User: The target is the U-box domain of putative U-box domain-containing protein 53 from Arabidopsis thaliana, and the binder is a nanobody.

Target: QPPSHFFCPLLKDVMKEPCIAADGYTYDRRAIEEWMENHRTSPVTNSPLQNVNLLPNHTLYAAIVEWRNRNQ

Starting design: EVQLVESGGGLVQPGGSLTLSCAASGFTFEIKRMAWYRQAPGKKRELVAGITGSGRTNYMDSVKGRFTISRDNAKNSVYLQMNSLRAEDTAVYYCARESGTPATGKLKIHWGQGTLVTVSS

A model of the two together, with the target as the first chain:
């Protein structure tokens, strides 16, 4: 059972490439990029996103990889 | 343009088996949760089985152990293997792409055209 904070809010699935959006939430990169093609709002809060920049969440990525390695 | 094209429906005897296929296009298939729904005449459409991008599955109780959902991300395809079929499995089966956000809490579904499965002697 993966920890709940490993789940992408858009996919309901464990993230492959976690990225932080302008709303401060982390999403799988491909999911949030697809969202932003047609929306400029936070998928979590419905508030406007100030920008479309995405930052890799390296710490969460490392945690997810470590979790997957323990549960193989 | 999102397209979901089902195939594999038909007439089958009770106890028989059938494999449904769904070819998907127009979206990033490997990250999306996919599902099969069914609708018998006069009934509401109901979830049969779902599968996440990573392959995690769920099933309605009445089909557990008899039906298997799977996906092939290289072929952008979803399958439903139906074994030990019963008359009550008779329905139009729909491939579905499921999405939604925490902000709305509402499940958004893109539907295929449906394929008819008839289980009869």
């Amino acid at each position: 059972q993966p920890p709940s904070h490993f789940f992408c809010p858009l996919l309901k699935d464990v993230m492959k490439e976690p990225c932080i959006a302008a709303d401060g939430y982390t999403y799988d990169r491909r999911a949030i990029e697809e969202w932003m093609e047609n929306h400029r709002t936070s998928p979590v809060t419905n508030s406007p996103l100030q920008n479309v920049n995405l930052l890799p969440n390296h710490t969460l990525y490392a945690a997810i990889v470590e979790w997957r390695n323990r549960n193989q | 343009e999102v397209q979901l094209v089902e195939s594999g429906g038909g007439l089958v005897q009770p106890g028989g088996s059938l494999t449904l296929s769904c070819a998907a296009s127009g979206f990033t298939f490997e990250i999306k949760r996919m599902a099969w729904y069914r609708q018998a005449p006069g009934k509401k459409r109901e979830l049969v089985a779902g599968i996440t991008g990573s392959g995690r599955t769920n099933y309605m109780d009445s089909v557990k152990g008899r039906f298997t959902i799977s996906r092939d991300n290289a072929k952008n395809s979803v399958y439903l293997q139906m074994n030990s079929l019963r008359a009550e499995d008779t329905a139009v089966y729909y491939c579905a792409r499921e999405s939604g956000t925490p902000a709305t809490g509402k499940l958004k579904i893109h539907w295929g055209q449906g394929t008819l499965v008839t289980v009869s002697s």

What is the site like?

Expert: It is mostly loops, including target Pro9 to Asp13 and Ser42 to Asn46, beside a helical stretch bearing Arg30, Ala31, Glu34 and Trp35. Numbering runs sequentially along each chain, not by an antibody scheme. All structures and binding outcomes here are computed rather than measured.

User: With Thr28→Asn and Pro102→Met, is the nanobody predicted to hold onto the target as well as before?

Expert: No, it is predicted to hold on less well. Binder position 28 lies in CDR1 and 102 in CDR3. Neither this design nor the start has a reliable pose, so contacts cannot explain the drop. The start remains the incumbent, the best design so far and the base for the next.

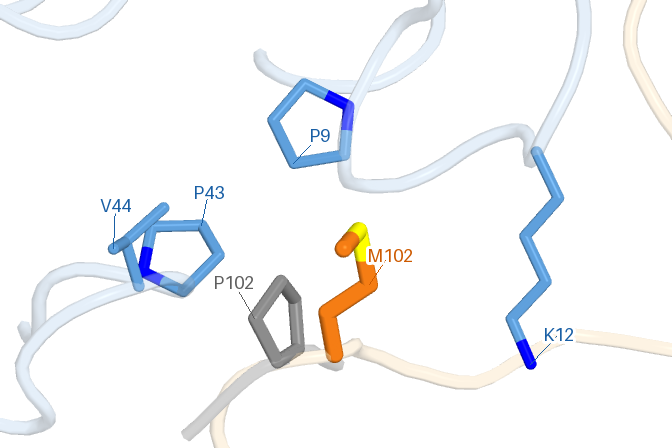
Binder Pro102→Met is shown with target Pro9, Lys12, Pro43 and Val44, the old side chain in gray, the new in orange and the target residues in blue. Here and below, any dashes link polar atoms that lie close in one sampled model; only those that persist from model to model count as bonds in the text.

User: Do Asn58→Asp, Thr101→Ala and Pro102→Met make a better predicted binder?

Expert: No, a worse one is predicted, and the incumbent stays. The binder gains an acid in CDR2 and loses a hydroxyl and a rigid proline in CDR3. Its placement is still uncertain, so no particular contact can be blamed.

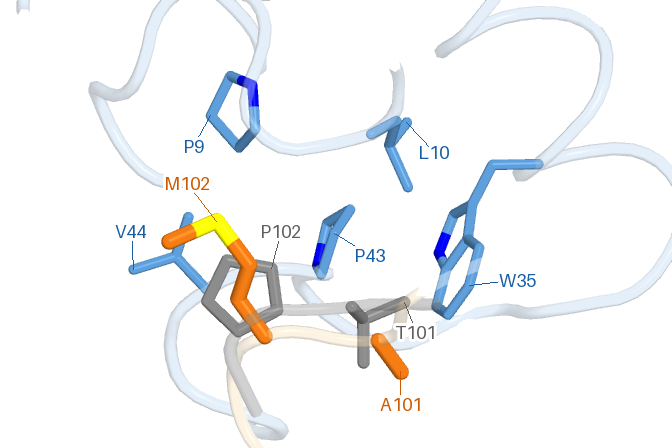
Binder Pro102→Met and Thr101→Ala are shown with target Pro9, Leu10, Trp35, Pro43 and Val44.

User: What is the expected outcome of Ile31→Val with Thr101→Asn?

Expert: Binding is likely impaired relative to the incumbent, so neither is kept. Valine shortens a hydrophobic side chain in CDR1, while asparagine makes a CDR3 position more polar. Lost nonpolar surface could matter, but there is no dependable pose to confirm it.

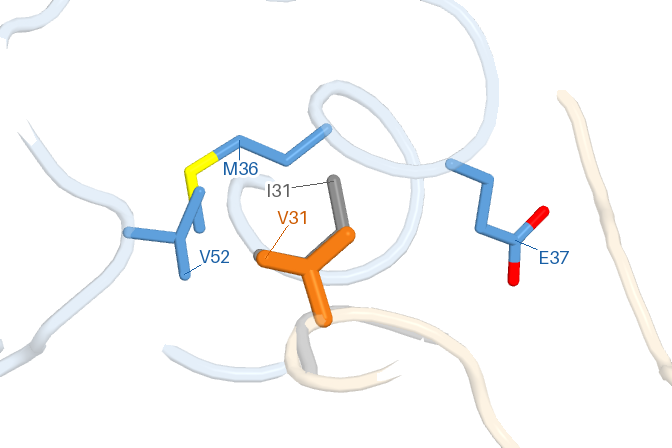
Binder Ile31→Val is shown with target Met36, Glu37 and Val52, the old binder overlaid on the new pose.

User: Would Gly53→Tyr with Gly100→Glu be expected to mature affinity?

Expert: Yes, predicted affinity rises, and a defined pose appears. In CDR2, binder Tyr53 rests against target Leu11, Asp13 and Val14 and hydrogen-bonds to the Val14 backbone. In CDR3, binder Glu100 only grazes target Lys12. Tyrosine looks the busier residue, but this design alone cannot assign the credit. Both replacements pass into the new incumbent.

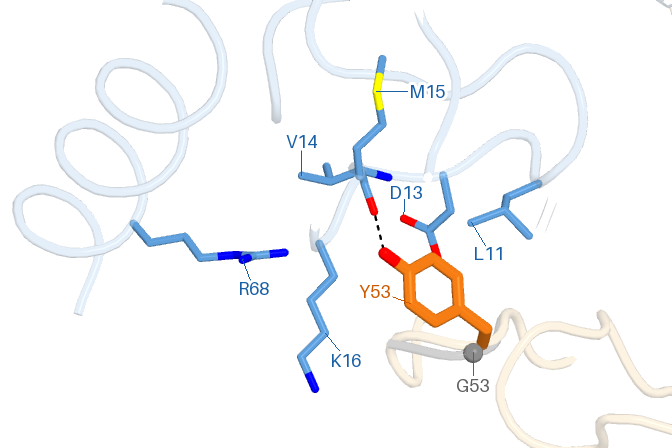
Binder Gly53→Tyr is shown with target Leu11, Asp13, Val14 and nearby residues.

User: With Asn58→Glu and Glu100→Gly, does the modelled binder hold on as well?

Expert: No, its predicted hold is weaker, and the incumbent stands. Binder Asn58 has no lasting target contact, and Glu100 merely brushes target Lys12, yet replacing them leaves the pose unresolved. Those sparse contacts explain little, though a flexible glycine may loosen CDR3.

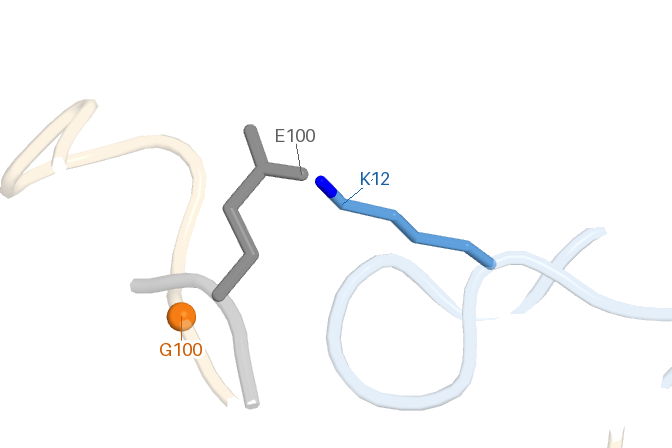
Binder Glu100→Gly is shown with target Lys12.

User: Does Lys32→Phe make this a better binder in the predictions?

Expert: No, predicted binding is about the same, so it is not adopted. Binder Lys32, in CDR1, forms a salt bridge with target Glu34. Phenylalanine cannot pair charges, and without a trustworthy pose for this design, it is unclear what compensates.

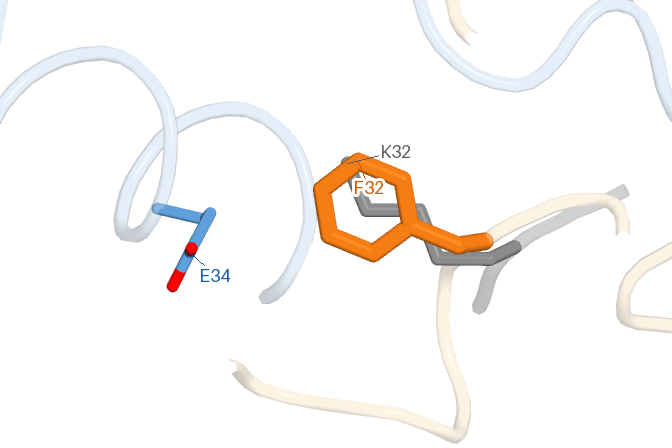
Binder Lys32→Phe is shown with target Glu34.

User: How are Tyr53→Gly and Pro102→Met together expected to compare with the incumbent?

Expert: Binding is likely impaired, and the incumbent is unchanged. The binder gives up the ring lying against target Leu11, Asp13 and Val14, and the proline nestled against target Pro9, Leu10 and Pro43. No clear pose remains, and from this comparison either loss could be responsible.

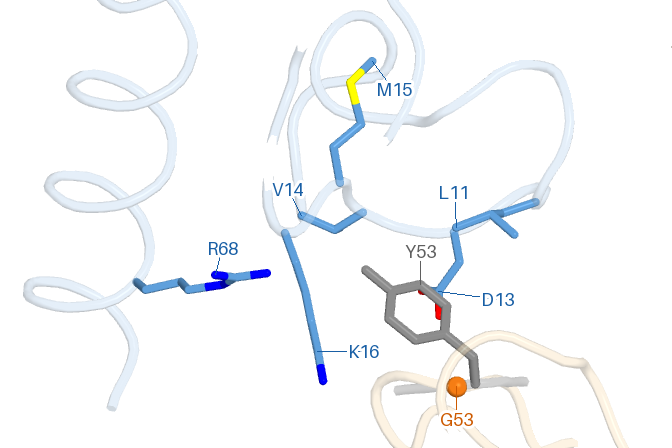
Binder Tyr53→Gly is shown with target Leu11, Asp13, Val14 and nearby residues.

User: Would Ser99→Ile, Glu100→Gly and Lys108→Thr count as affinity-maturing?

Expert: No, together they erode predicted affinity and are set aside. In the incumbent's CDR3, Ser99 and Lys108 make no persistent target contact, and Glu100 just reaches target Lys12. The pose again becomes uncertain when glycine returns to binder position 100, which suggests that the glutamate matters without isolating it.

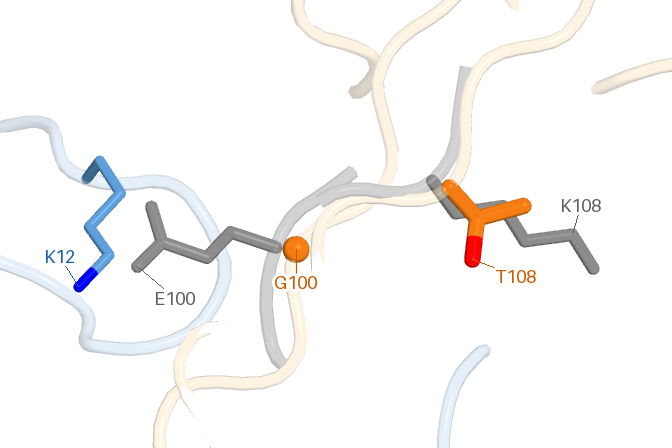
Binder Glu100→Gly and Lys108→Thr are shown with target Lys12.

User: With Tyr53→Gly alone, is the binder predicted to hold on as well as before?

Expert: Yes, it is predicted to hold on even better, and this becomes the incumbent. The tyrosine's contacts go, but the backbone of binder Gly53 hydrogen-bonds to target Asp13, and binder Ile31 now meets target Leu11. Removing the ring plausibly lets the loops sit closer.

This design differs from the start only by Gly100→Glu, so that replacement helps on its own. It also differs from the Tyr53→Gly and Pro102→Met design only at binder position 102, which points to methionine as the liability there.

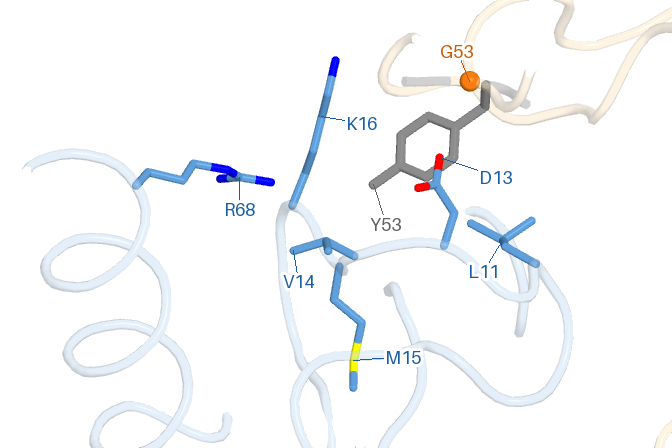
Binder Tyr53→Gly is shown with target Leu11, Asp13, Val14, Met15, Lys16 and Arg68.

User: Does Gly53→Ser make a better predicted binder?

Expert: No, a worse one is predicted, so glycine stays. Binder Ser53 keeps the backbone hydrogen bond to target Asp13 and also bonds to it through its hydroxyl. Binder Ile31 gains contact with target Glu34, and binder Glu100 forms a salt bridge with target Lys12, but binder Thr101 leaves target Trp35. That loss may outweigh the gains, though the contacts do not settle it. Glycine outranks both serine and tyrosine, perhaps because this turn fits best without a side chain.

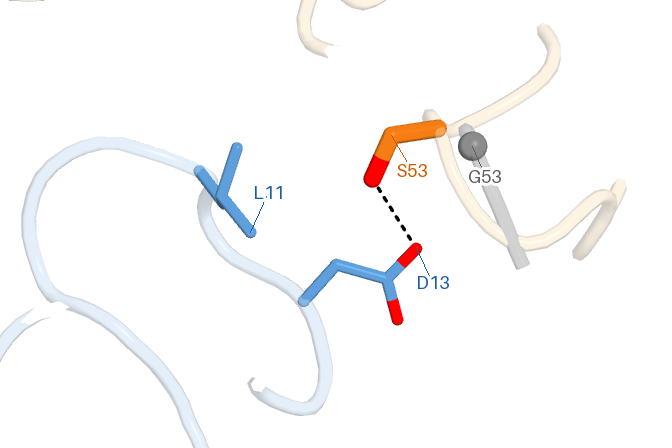
Binder Gly53→Ser is shown with target Leu11 and Asp13.

User: Give the expected binding outcome of Arg56→Asn.

Expert: It is likely comparable to the incumbent, which keeps its arginine. Binder Arg56, in CDR2, lies against target Phe7, whereas the shorter asparagine only skims target Asp13. Binder Thr52 loses its hydrogen bond to that aspartate, while binder Ala103 gains contact with target Thr45. These shifts may roughly cancel.

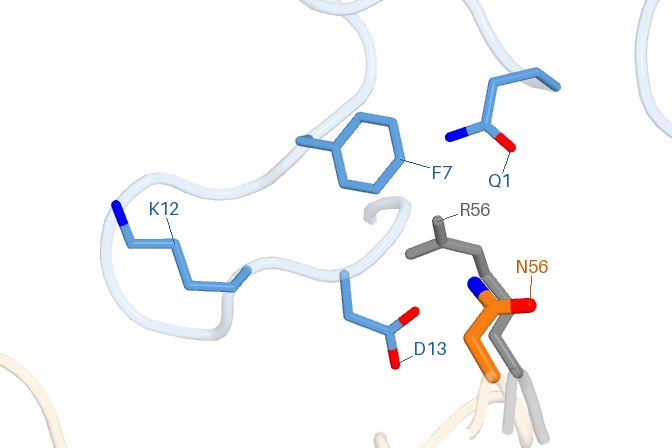
Binder Arg56→Asn is shown with target Gln1, Phe7, Lys12 and Asp13.

User: Would Lys32→Phe, Glu98→Val and Ser99→Ile be expected to mature affinity?

Expert: Yes, predicted affinity improves, and all three enter the incumbent. Binder Phe32 trades the lysine's salt bridge for packing against target Leu11 and Glu34. That glutamate still has polar partners, gaining a salt bridge from binder Arg97 and hydrogen bonds from binder Thr28. Binder Ile99 reaches target Leu10 and Trp35, where serine makes no stable contact, while binder position 98 stays unengaged either way.

Some packing is lost, between binder Thr52 and target Asp13 and between binder Pro102 and target Pro9 and Leu10. Better coverage of hydrophobic surface probably outweighs this. No single replacement earns the credit, since Lys32→Phe alone is neutral in an earlier background and Ser99→Ile also appears in a poorer design.

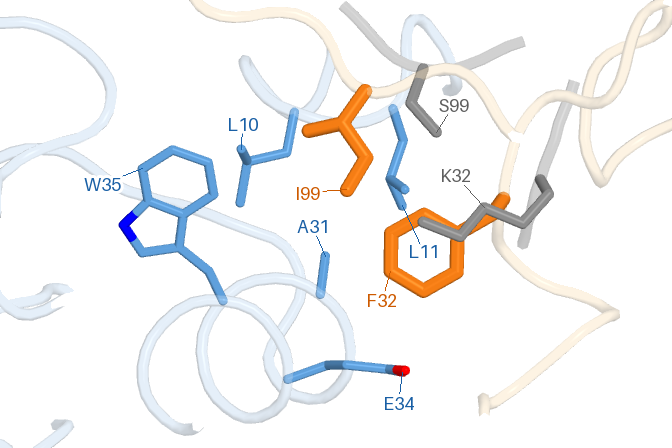
Binder Lys32→Phe and Ser99→Ile are shown with target Leu10, Leu11, Ala31, Glu34 and Trp35.

User: With Glu30→Asp, Phe32→Asn and Arg33→Leu, is the predicted hold as good as before?

Expert: No, it is predicted to be weaker, and these CDR1 replacements are dropped. Binder Asp30 preserves the salt bridge to target Arg30. Binder Asn32 hydrogen-bonds to target Glu34 but lacks the ring's packing, and binder Leu33 loses the arginine's faint contact with target Leu11 and Lys12.

Although binder Thr52 and Pro102 gain packing, binder Ile99 leaves target Leu10 and Trp35, and binder Arg56 loses the salt bridge it makes with target Asp13 in the incumbent. Reduced hydrophobic contact is a plausible cause.

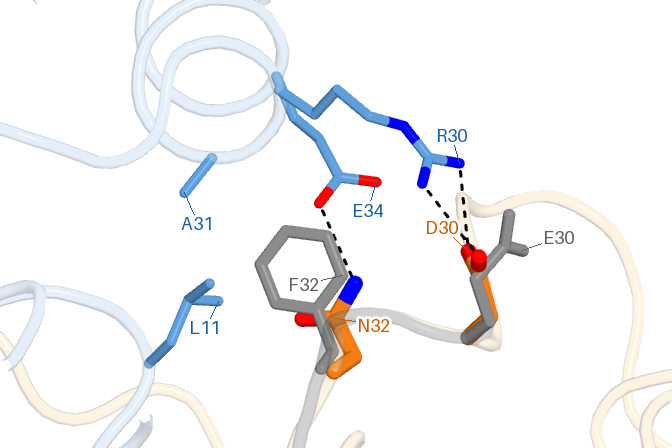
Binder Phe32→Asn and Glu30→Asp are shown with target Leu11, Arg30, Ala31 and Glu34.

User: Do Thr28→Asn and Arg56→Lys make a better modelled binder?

Expert: No, predicted binding is worse, and the incumbent holds. Binder Thr28 hydrogen-bonds to target Glu34 through backbone and side chain, whereas asparagine engages target Arg30 instead. Binder Lys56 keeps the positive charge but loses the arginine's bonds to target Asp13 and the Lys12 backbone, perhaps because an amine cannot match the reach of a broad guanidinium group. Binder Ile99 also slips off target Trp35, and new packing on target Arg30 and Lys12 apparently does not compensate. The effects of the two replacements cannot be separated.

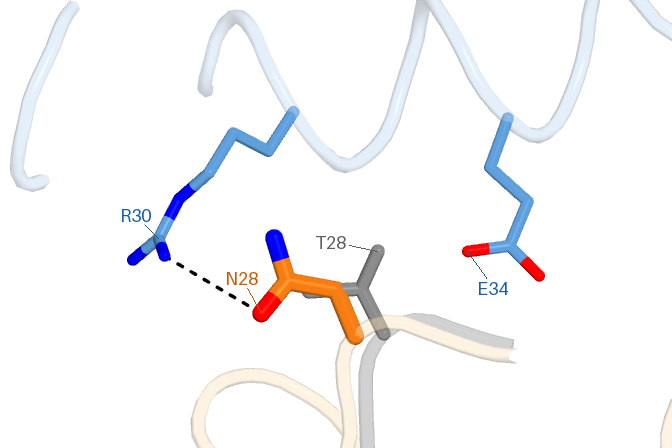
Binder Thr28→Asn is shown with target Arg30 and Glu34.

User: What binding outcome is expected from Ile31→Phe with Glu100→Met?

Expert: Binding is likely severely impaired relative to the incumbent, so neither is kept. Binder Ile31 fits against target Leu11, Arg30 and Ala31, where a phenyl ring may be too bulky. Binder Glu100 lies along target Leu10 and Lys12, with a backbone hydrogen bond to the leucine and a salt bridge to the lysine. Methionine cannot supply that charge. The design has no credible pose, and either replacement or both could be the cause.

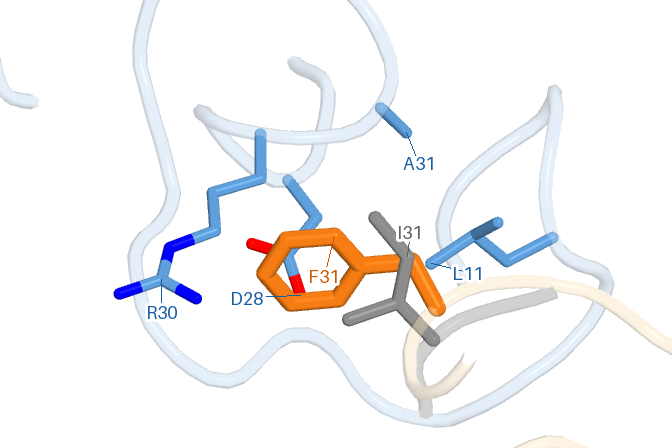
Binder Ile31→Phe is shown with target Leu11, Asp28, Arg30 and Ala31.

User: Which design ranks best overall?

Expert: The one carrying Lys32→Phe, Glu98→Val, Ser99→Ile and Gly100→Glu. Its predicted binding is far better than the start's, with moderate confidence in the interface.

Final design: EVQLVESGGGLVQPGGSLTLSCAASGFTFEIFRMAWYRQAPGKKRELVAGITGSGRTNYMDSVKGRFTISRDNAKNSVYLQMNSLRAEDTAVYYCARVIETPATGKLKIHWGQGTLVTVSS

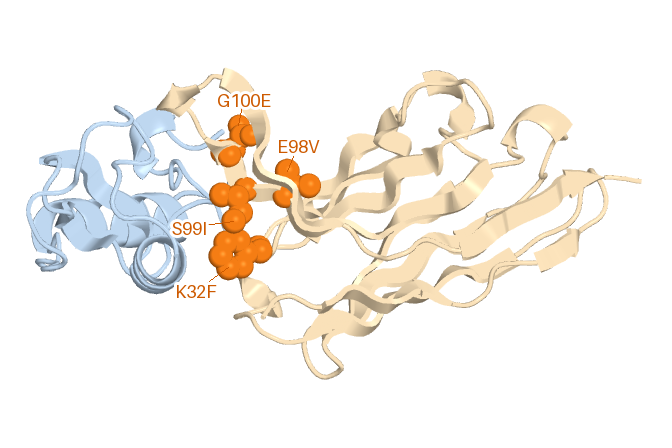
The whole final complex is shown with the target in pale blue, the binder in pale orange and the side chains that differ from the start as orange spheres.

User: What does this target want from a binder?

Expert: The predictions favor a hydrophobic center with matched polar groups around it. Binder Ile31 and Phe32 cover target Leu11, and binder Ile99 covers target Leu10 and Trp35. Binder Thr101 and Lys108 also lean on that tryptophan, while the small binder Ala103 lies along the target loop from Pro43 to Asn46.

Around this center, they favor glutamate at binder position 100, facing target Lys12, and glycine at 53, offering its backbone to target Asp13. These choices and proline at binder position 102 are supported by designs that differ at a single residue. Other preferences rest mainly on the modelled contacts: binder Thr52, Ser54 and Arg56 donate hydrogen bonds or charge to target Asp13, binder Thr28 and Arg97 do the same for target Glu34, and an acid at binder position 30 pairs with target Arg30.

In the binder, the predictions disfavor serine or tyrosine at 53, glycine at 100 and methionine at 102. Less certainly, because the replacements come in combinations, they disfavor resizing Ile31, replacing Thr28 or Thr101, and putting asparagine at 32 or methionine at 100.